Researcher: The target is a signal recognition particle SRP54 helical bundle domain-containing protein from unclassified Candidatus Omnitrophota.

Target sequence, possibly a single domain: MGEVTIDFLREKLKLFLRESEVEEVLNKVISSAGLAKKESYSGEEVGKIVEAMIAEGSFVEFVGRNIRARLLLEK

Starting nanobody, numbered sequentially: QVQLVESGGGSVQPGESLRLSCQASGRDFIIAIMAWYRQAPGKQRELVARINYAGNTEYGDSAWGRFTISRDNTRNTVYLQMTSLNVEDTAVYYCNGLVLLLTPGYELRYYWGRGTQVTVSS

A model of the two together, with the target as the first chain:
Amino acid sequence: MGEVTIDFLREKLKLFLRESEVEEVLNKVISSAGLAKKESYSGEEVGKIVEAMIAEGSFVEFVGRNIRARLLLEK
Amino acid sequence: QVQLVESGGGSVQPGESLRLSCQASGRDFIIAIMAWYRQAPGKQRELVARINYAGNTEYGDSAWGRFTISRDNTRNTVYLQMTSLNVEDTAVYYCNGLVLLLTPGYELRYYWGRGTQVTVSS
């Protein structure tokens, strides 16, 4: 299972970001991944989003790396 | 791998203030969420306050605007400033952290401190 919802991504970002910044950052990384905003993303799409998070740097990078590690554990 | 240690507990009279501290120690971690819980004798453990890395706070009903949570990310320390204490605030106060472990693989884990006793009595 590599599929994740947009709410899952949102909740991960909320660990580190101000509530007011979460949607802005989420929109940025989804756009940078070349994707439309939707309710859920496939494992391949999530991989692109994670790459965009890692490229963003700072705490967004750490969120991306956490998500990538979880996807590897879930096969 | 990460240890949380509370301090600042003690005995005070009604109306007085205390400041609790919780310091995290270890290697290669970042604390996403810090929280204070409390447990009075014969009661369930309850949320007092929590704070995310960026400073967003949430308070439990028991705090009633009397308690303030804050954090110092450079010292990996969270504080609970308690004012206008009353007898019903007597409890063991526990620090809780949702911690991102940078090694080996960016895992999120919960850690608990051992607790610090706060006693409010005449």

Modeller: All structures and binding effects here are computed, not measured.

Researcher: What do Y53F in CDR2 and Y106M in CDR3 do?

Modeller: They are predicted to be tolerated, with no gain, so the start remains the working design. Phe53 still lies against target Phe16 and Phe59, though a backbone hydrogen bond to target Leu15 goes. Met106 keeps the tyrosine's contacts with target Phe62, Arg65 and Asn66, suggesting that a long, flexible side chain can replace the ring.

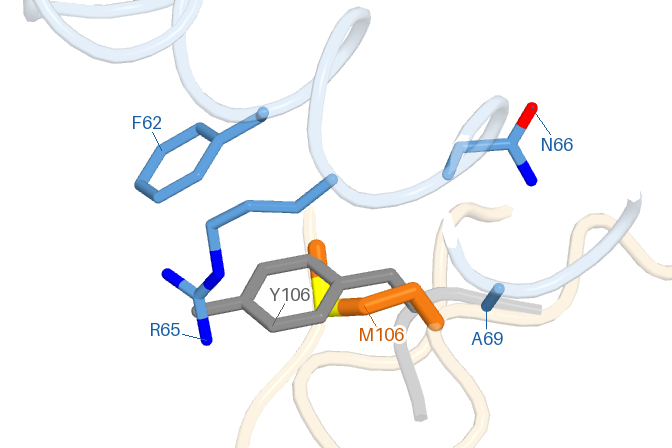
Y106M beside target Phe62, Arg65, Asn66 and Ala69, with the old side chain gray, the new orange and the target blue. These views use one predicted model apiece and draw its polar contacts as dashes; the text counts only contacts that most of the models share.

Researcher: What about L100S, Y106N and L108V, all in CDR3?

Modeller: This variant ranks far lower. The original residues cover target Lys12, Leu15, Phe16, Phe62, Arg65 and Asn66. No reliable pose emerges for the smaller replacements, so lost hydrophobic coverage is only a plausible explanation.

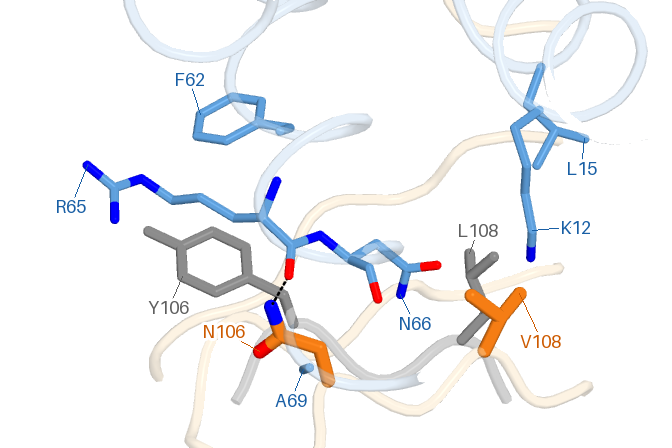
Y106N and L108V with target Lys12, Leu15, Phe62, Arg65, Asn66 and Ala69.

Researcher: And A32V in CDR1 with Y53V?

Modeller: Predicted binding is essentially unchanged. Val32 reaches target Leu15 as well as Phe16, and Val53 still meets target Phe16 and Phe59 but loses the backbone bond. Elsewhere, new CDR2 hydrogen bonds may offset some lost packing. The working design stays.

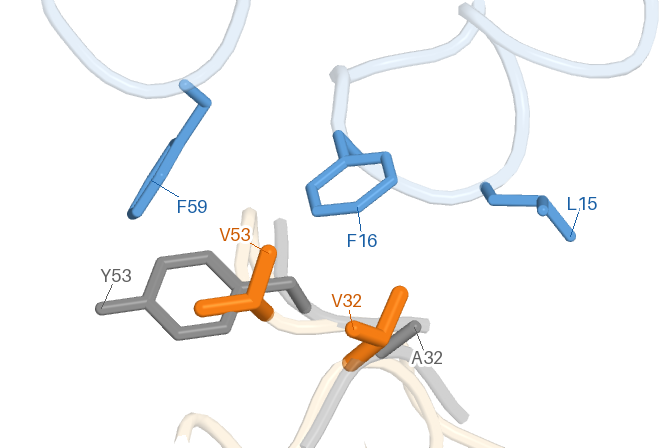
Y53V and A32V with target Leu15, Phe16 and Phe59.

Researcher: How do I30V and I33V in CDR1 fare with L108F?

Modeller: They are expected to enhance affinity, and become the working design. Phe108 gives up target Lys12 for Phe16 while keeping Leu15 and Asn66. Val30 also gains target Phe16, while Val33 now only grazes target Leu15. An aromatic ring should suit this oily patch, but no mutation is isolated.

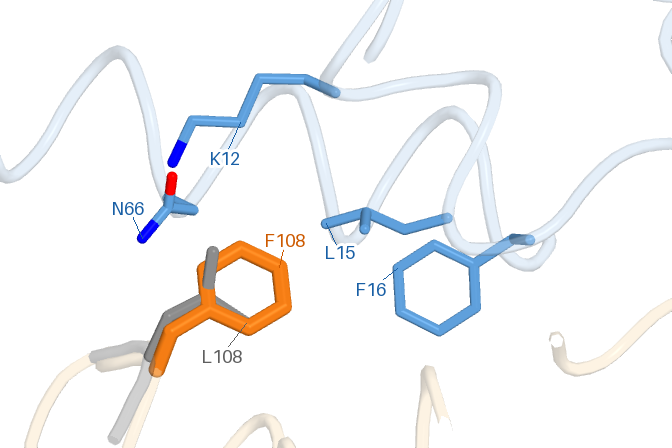
L108F with target Lys12, Leu15, Phe16 and Asn66.

Researcher: What happens with Y53W, A54G and Y106L?

Modeller: The result is a much poorer predicted binder, with no dependable pose. Tryptophan might crowd target Phe16 and Phe59, glycine removes the methyl beside target Leu17 and Arg18, and leucine replaces the ring against target Phe62. Any could contribute.

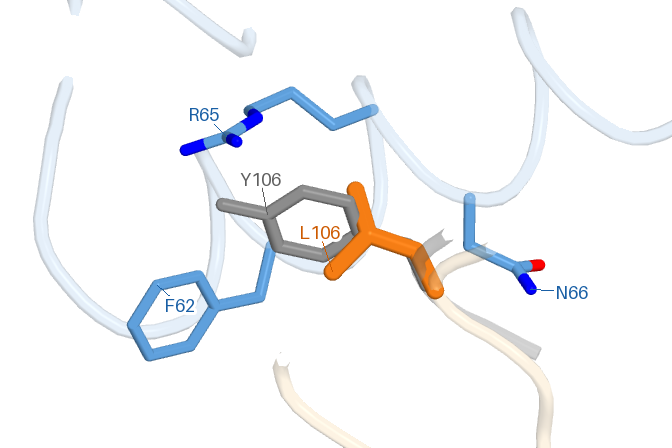
Y106L with target Phe62, Arg65 and Asn66.

Researcher: What about N56D and E58D in CDR2?

Modeller: The pair ranks higher and is carried forward. Asn56 only brushes target Leu17, Arg18 and Glu19, whereas Asp56 forms a salt bridge with Arg18 and a hydrogen bond to the Glu19 backbone. Binder position 58 has no lasting contact either way, so the charge pairing is the likelier cause.

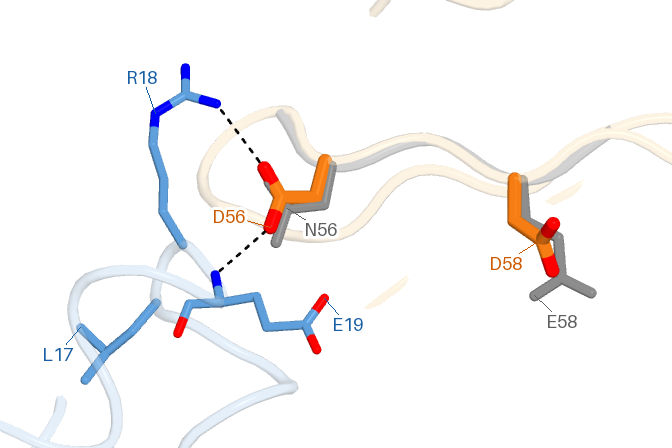
N56D and E58D with target Leu17, Arg18 and Glu19.

Researcher: And A32T with L98M in CDR3?

Modeller: That variant is predicted to bind worse. Thr32 adds target Leu15 to its Phe16 contact, and Met98 retains Leu15. However, binder Val30 loses target Phe59 and binder Leu100 loses target Phe16, so the mutations may disturb their neighbours' fit.

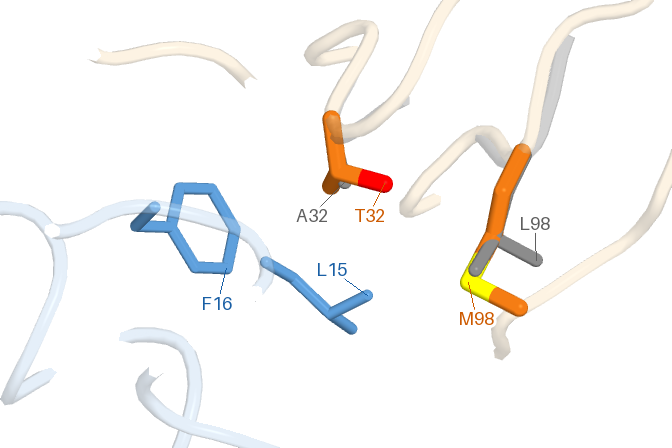
A32T and L98M with target Leu15 and Phe16.

Researcher: What do Y53F, A54T and D56S give?

Modeller: They are expected to reduce affinity sharply. Ser56 loses the salt bridge to target Arg18 and the bond to Glu19. Phe53 and Thr54 keep their packing but lose backbone hydrogen bonds, and binder Asn52 loses its bond to target Leu17. Since Y53F is tolerated earlier, positions 54 and 56 are more suspect.

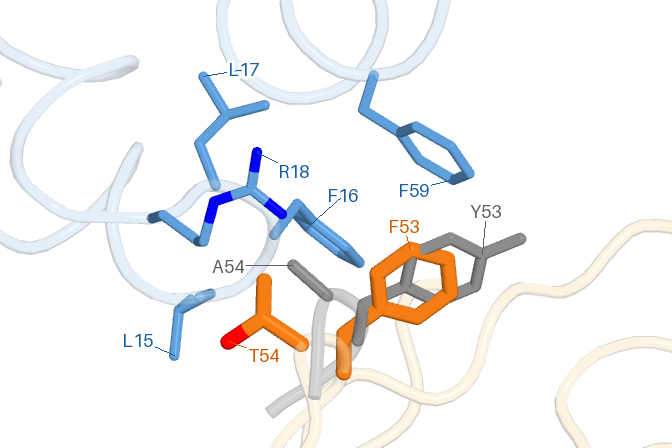
Y53F and A54T with target Leu15, Phe16, Leu17, Arg18 and Phe59.

Researcher: How about I31P in CDR1 and G105L in CDR3?

Modeller: These are predicted to be advantageous and join the working design. The contacts explain little: binder position 31 has no consistent partner before or after, and Leu105 merely skims target Arg65, Asn66 and Ala69, where glycine skims Ala69. Both mutations might stiffen their loops.

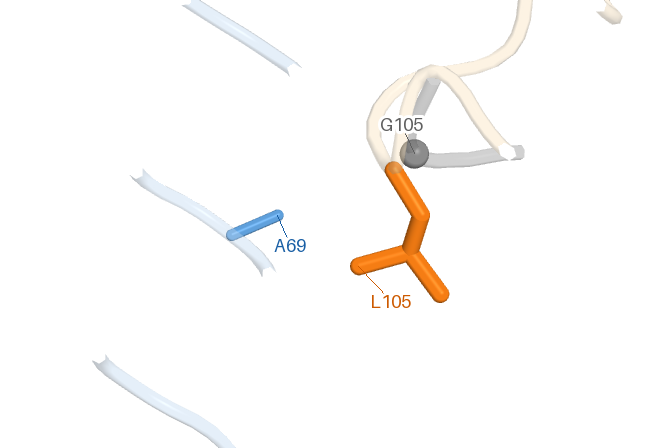
G105L beside target Ala69.

Researcher: What follows from D56R with Y106L?

Modeller: Together they are predicted to be very damaging. Arg56 loses the salt bridge and backbone bond, and is probably repelled by target Arg18. Leu106 preserves the tyrosine's contacts, which points toward the charge reversal, although both variants containing Y106L rank far lower.

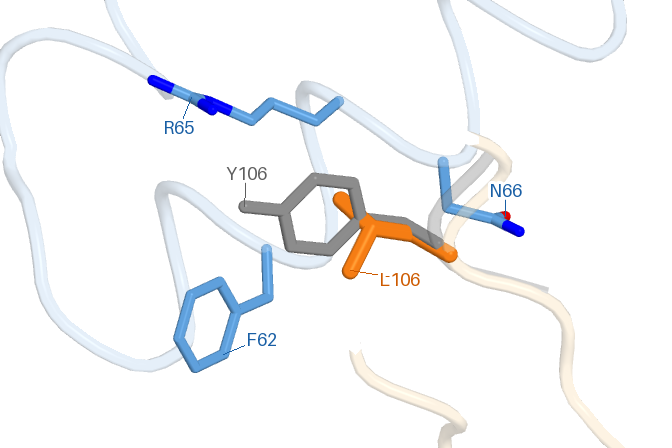
Y106L with target Phe62, Arg65 and Asn66.

Researcher: And A32N with F108W?

Modeller: This ranks far below the working design, and its pose is too uncertain to read. Binder Ala32 and Phe108 both contact target Phe16, so a polar amide or a larger ring may fit that hydrophobic spot poorly.

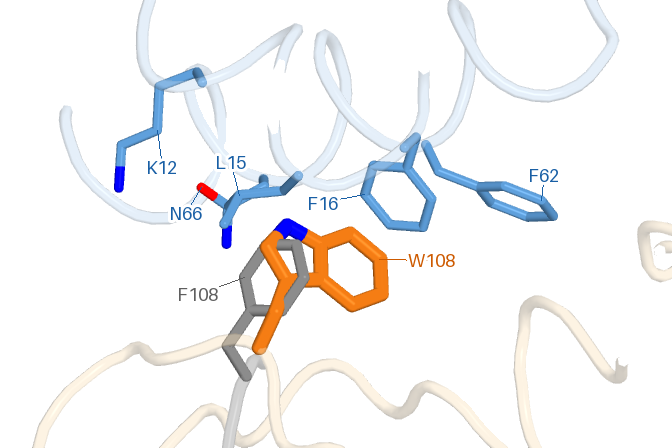
F108W with target Lys12, Leu15, Phe16, Phe62 and Asn66.

Researcher: What about L102F and L105V in CDR3?

Modeller: They rank about level and are not adopted. Phe102 rests against target Phe62 as leucine does, and Val105 keeps just a faint contact with target Ala69. Binder Val30 loses target Phe59 without evident cost.

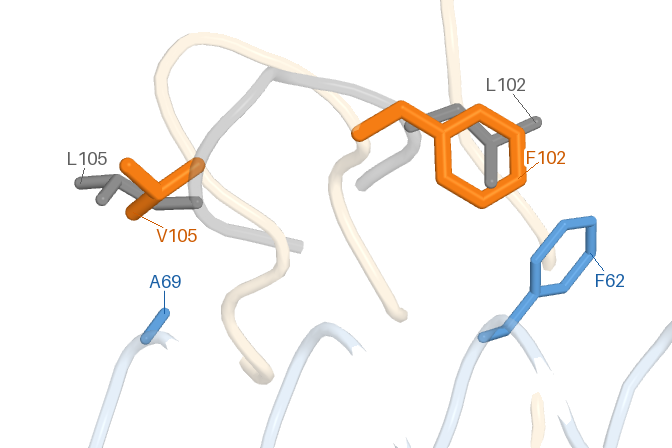
L105V and L102F with target Phe62 and Ala69.

Researcher: How does N52P with D56A compare?

Modeller: It is a poorer predicted binder. Asn52 hydrogen-bonds to the backbone of target Lys14 and Leu17, which proline, lacking a donor, cannot do. Ala56 also gives up target Arg18 and Glu19. Both mutations remove polar anchors, so their shares are unclear.

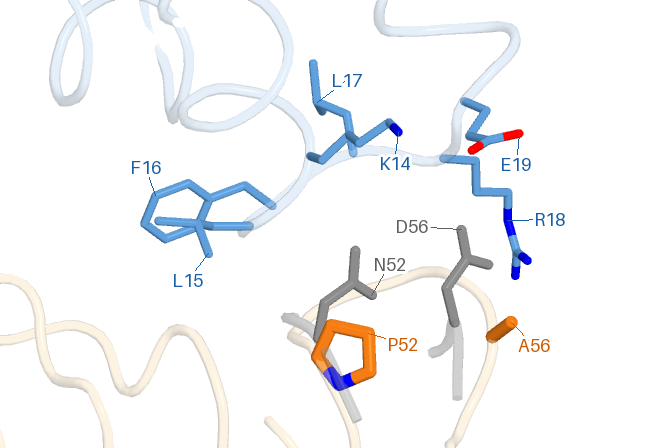
N52P and D56A with target Lys14, Leu15, Phe16, Leu17, Arg18 and Glu19.

Researcher: And Y53F with Y106G?

Modeller: This variant is predicted to bind much worse. Phe53 keeps all its contacts. Gly106 retains the backbone hydrogen bond to target Asn66, but has no side chain to cover Phe62, Arg65 and Asn66. Given the tolerated Y53F and Y106M pair, that lost packing is the probable cause.

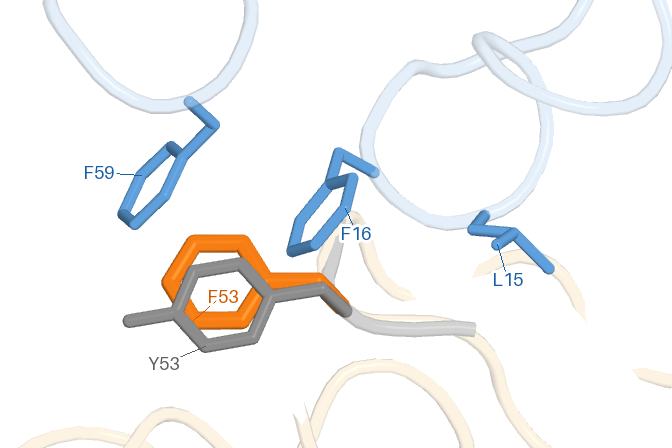
Y53F with target Leu15, Phe16 and Phe59.

Researcher: What do D58K and V99I in CDR3 do?

Modeller: They leave the ranking about where it is, and the working design stands. Neither position holds a contact with the target before or after, which may be why even a charge reversal is tolerated.

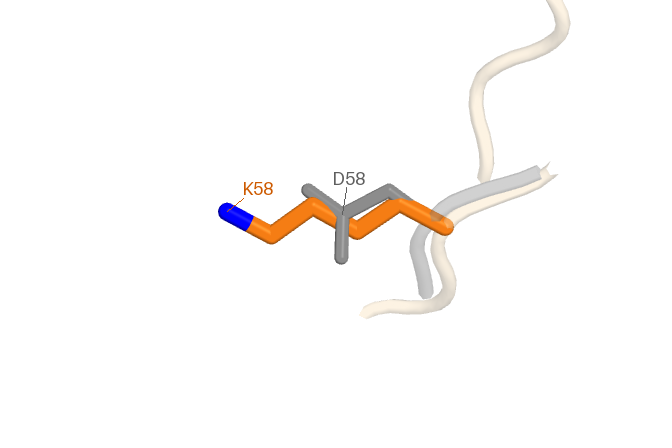
D58K, with no target residue near enough to draw.

Researcher: What about L105V and E107T in CDR3?

Modeller: Expected affinity is about the same, so neither is kept. Val105 loses the leucine's faint contacts, and Thr107 brushes target Asn66 as glutamate does. Target Phe62 exchanges binder Leu102 for Val30. Both mutated positions appear peripheral.

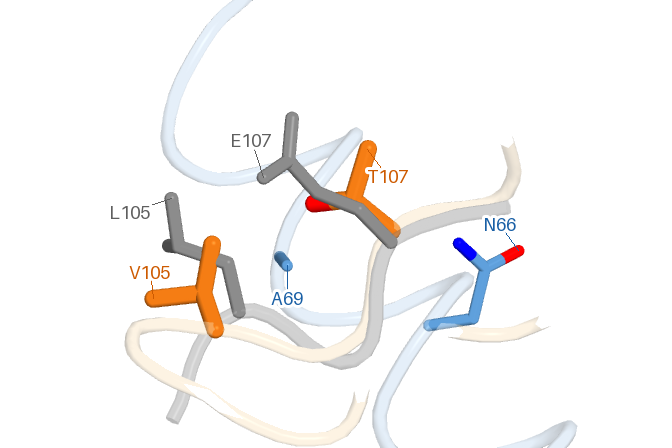
L105V and E107T with target Asn66 and Ala69.

Researcher: And Y106I with E107T?

Modeller: That combination ranks lower. Ile106 keeps target Phe62, Arg65 and the backbone bond, but no longer packs against Asn66. Thr107 still grazes that residue and is tolerated in the previous variant, so the shorter, branched isoleucine is probably responsible.

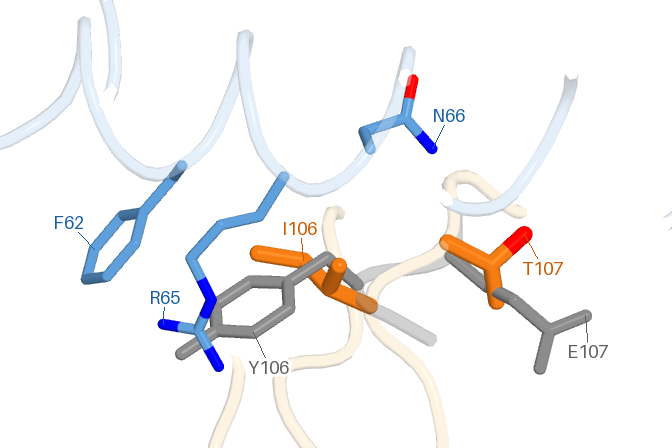
Y106I and E107T with target Phe62, Arg65 and Asn66.

Researcher: How do D56E and Y106R fare?

Modeller: A large reduction in affinity is expected. Glu56 keeps the backbone bond to target Glu19, but loses the Arg18 salt bridge and lies against the like-charged Glu19. Arg106 stops packing against target Phe62 and Asn66 and sits beside the positive Arg65. Either could be costly.

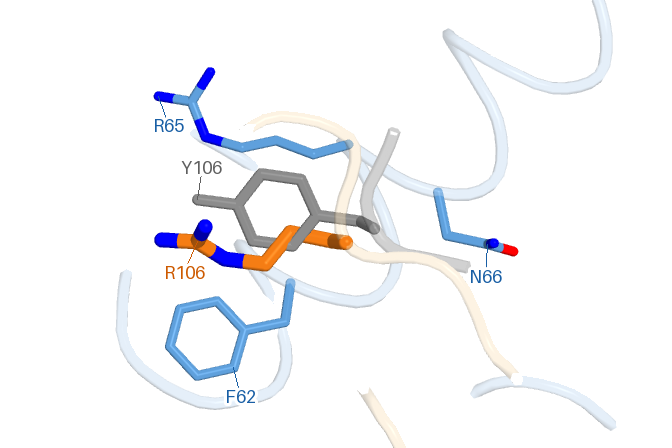
Y106R with target Phe62, Arg65 and Asn66.

Researcher: Which design is best overall?

Modeller: The one carrying I30V, I31P, I33V, N56D, E58D, G105L and L108F. It ranks far higher than the start, with a confidently predicted interface.

Its sequence: QVQLVESGGGSVQPGESLRLSCQASGRDFVPAVMAWYRQAPGKQRELVARINYAGDTDYGDSAWGRFTISRDNTRNTVYLQMTSLNVEDTAVYYCNGLVLLLTPLYEFRYYWGRGTQVTVSS

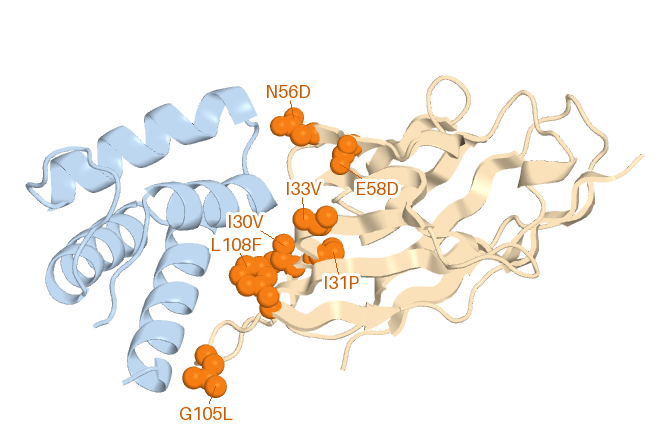
The whole final complex, target pale blue and binder pale orange, with side chains that differ from the start as orange spheres.

Researcher: What does this target want from a binder?

Modeller: The predictions favor hydrophobic cover for the target's helical Leu15, Phe16, Phe59 and Phe62. The binder supplies it with small side chains at 30, 32 and 33, leucines at 98, 100 and 102, and rings at 53 and 108, although valine at 53 is tolerated in one pairing. Binder position 106 spans target Phe62, Arg65 and Asn66, and favors tyrosine, with methionine a possible substitute.

Around the target's Leu17 and Arg18 loop, they favor polar anchors: binder Asn52 bonding to backbone, a compact Ala54, and Asp56 pairing with Arg18. Binder positions 58, 99, 105 and 107 seem more permissive.

They argue against replacing Asp56, even with glutamate, and against short, branched aliphatic or positive side chains at 106. Polar residues at 32 or 100, proline at 52 and tryptophan at 53 or 108 also look unfavorable, though each appears only alongside other mutations.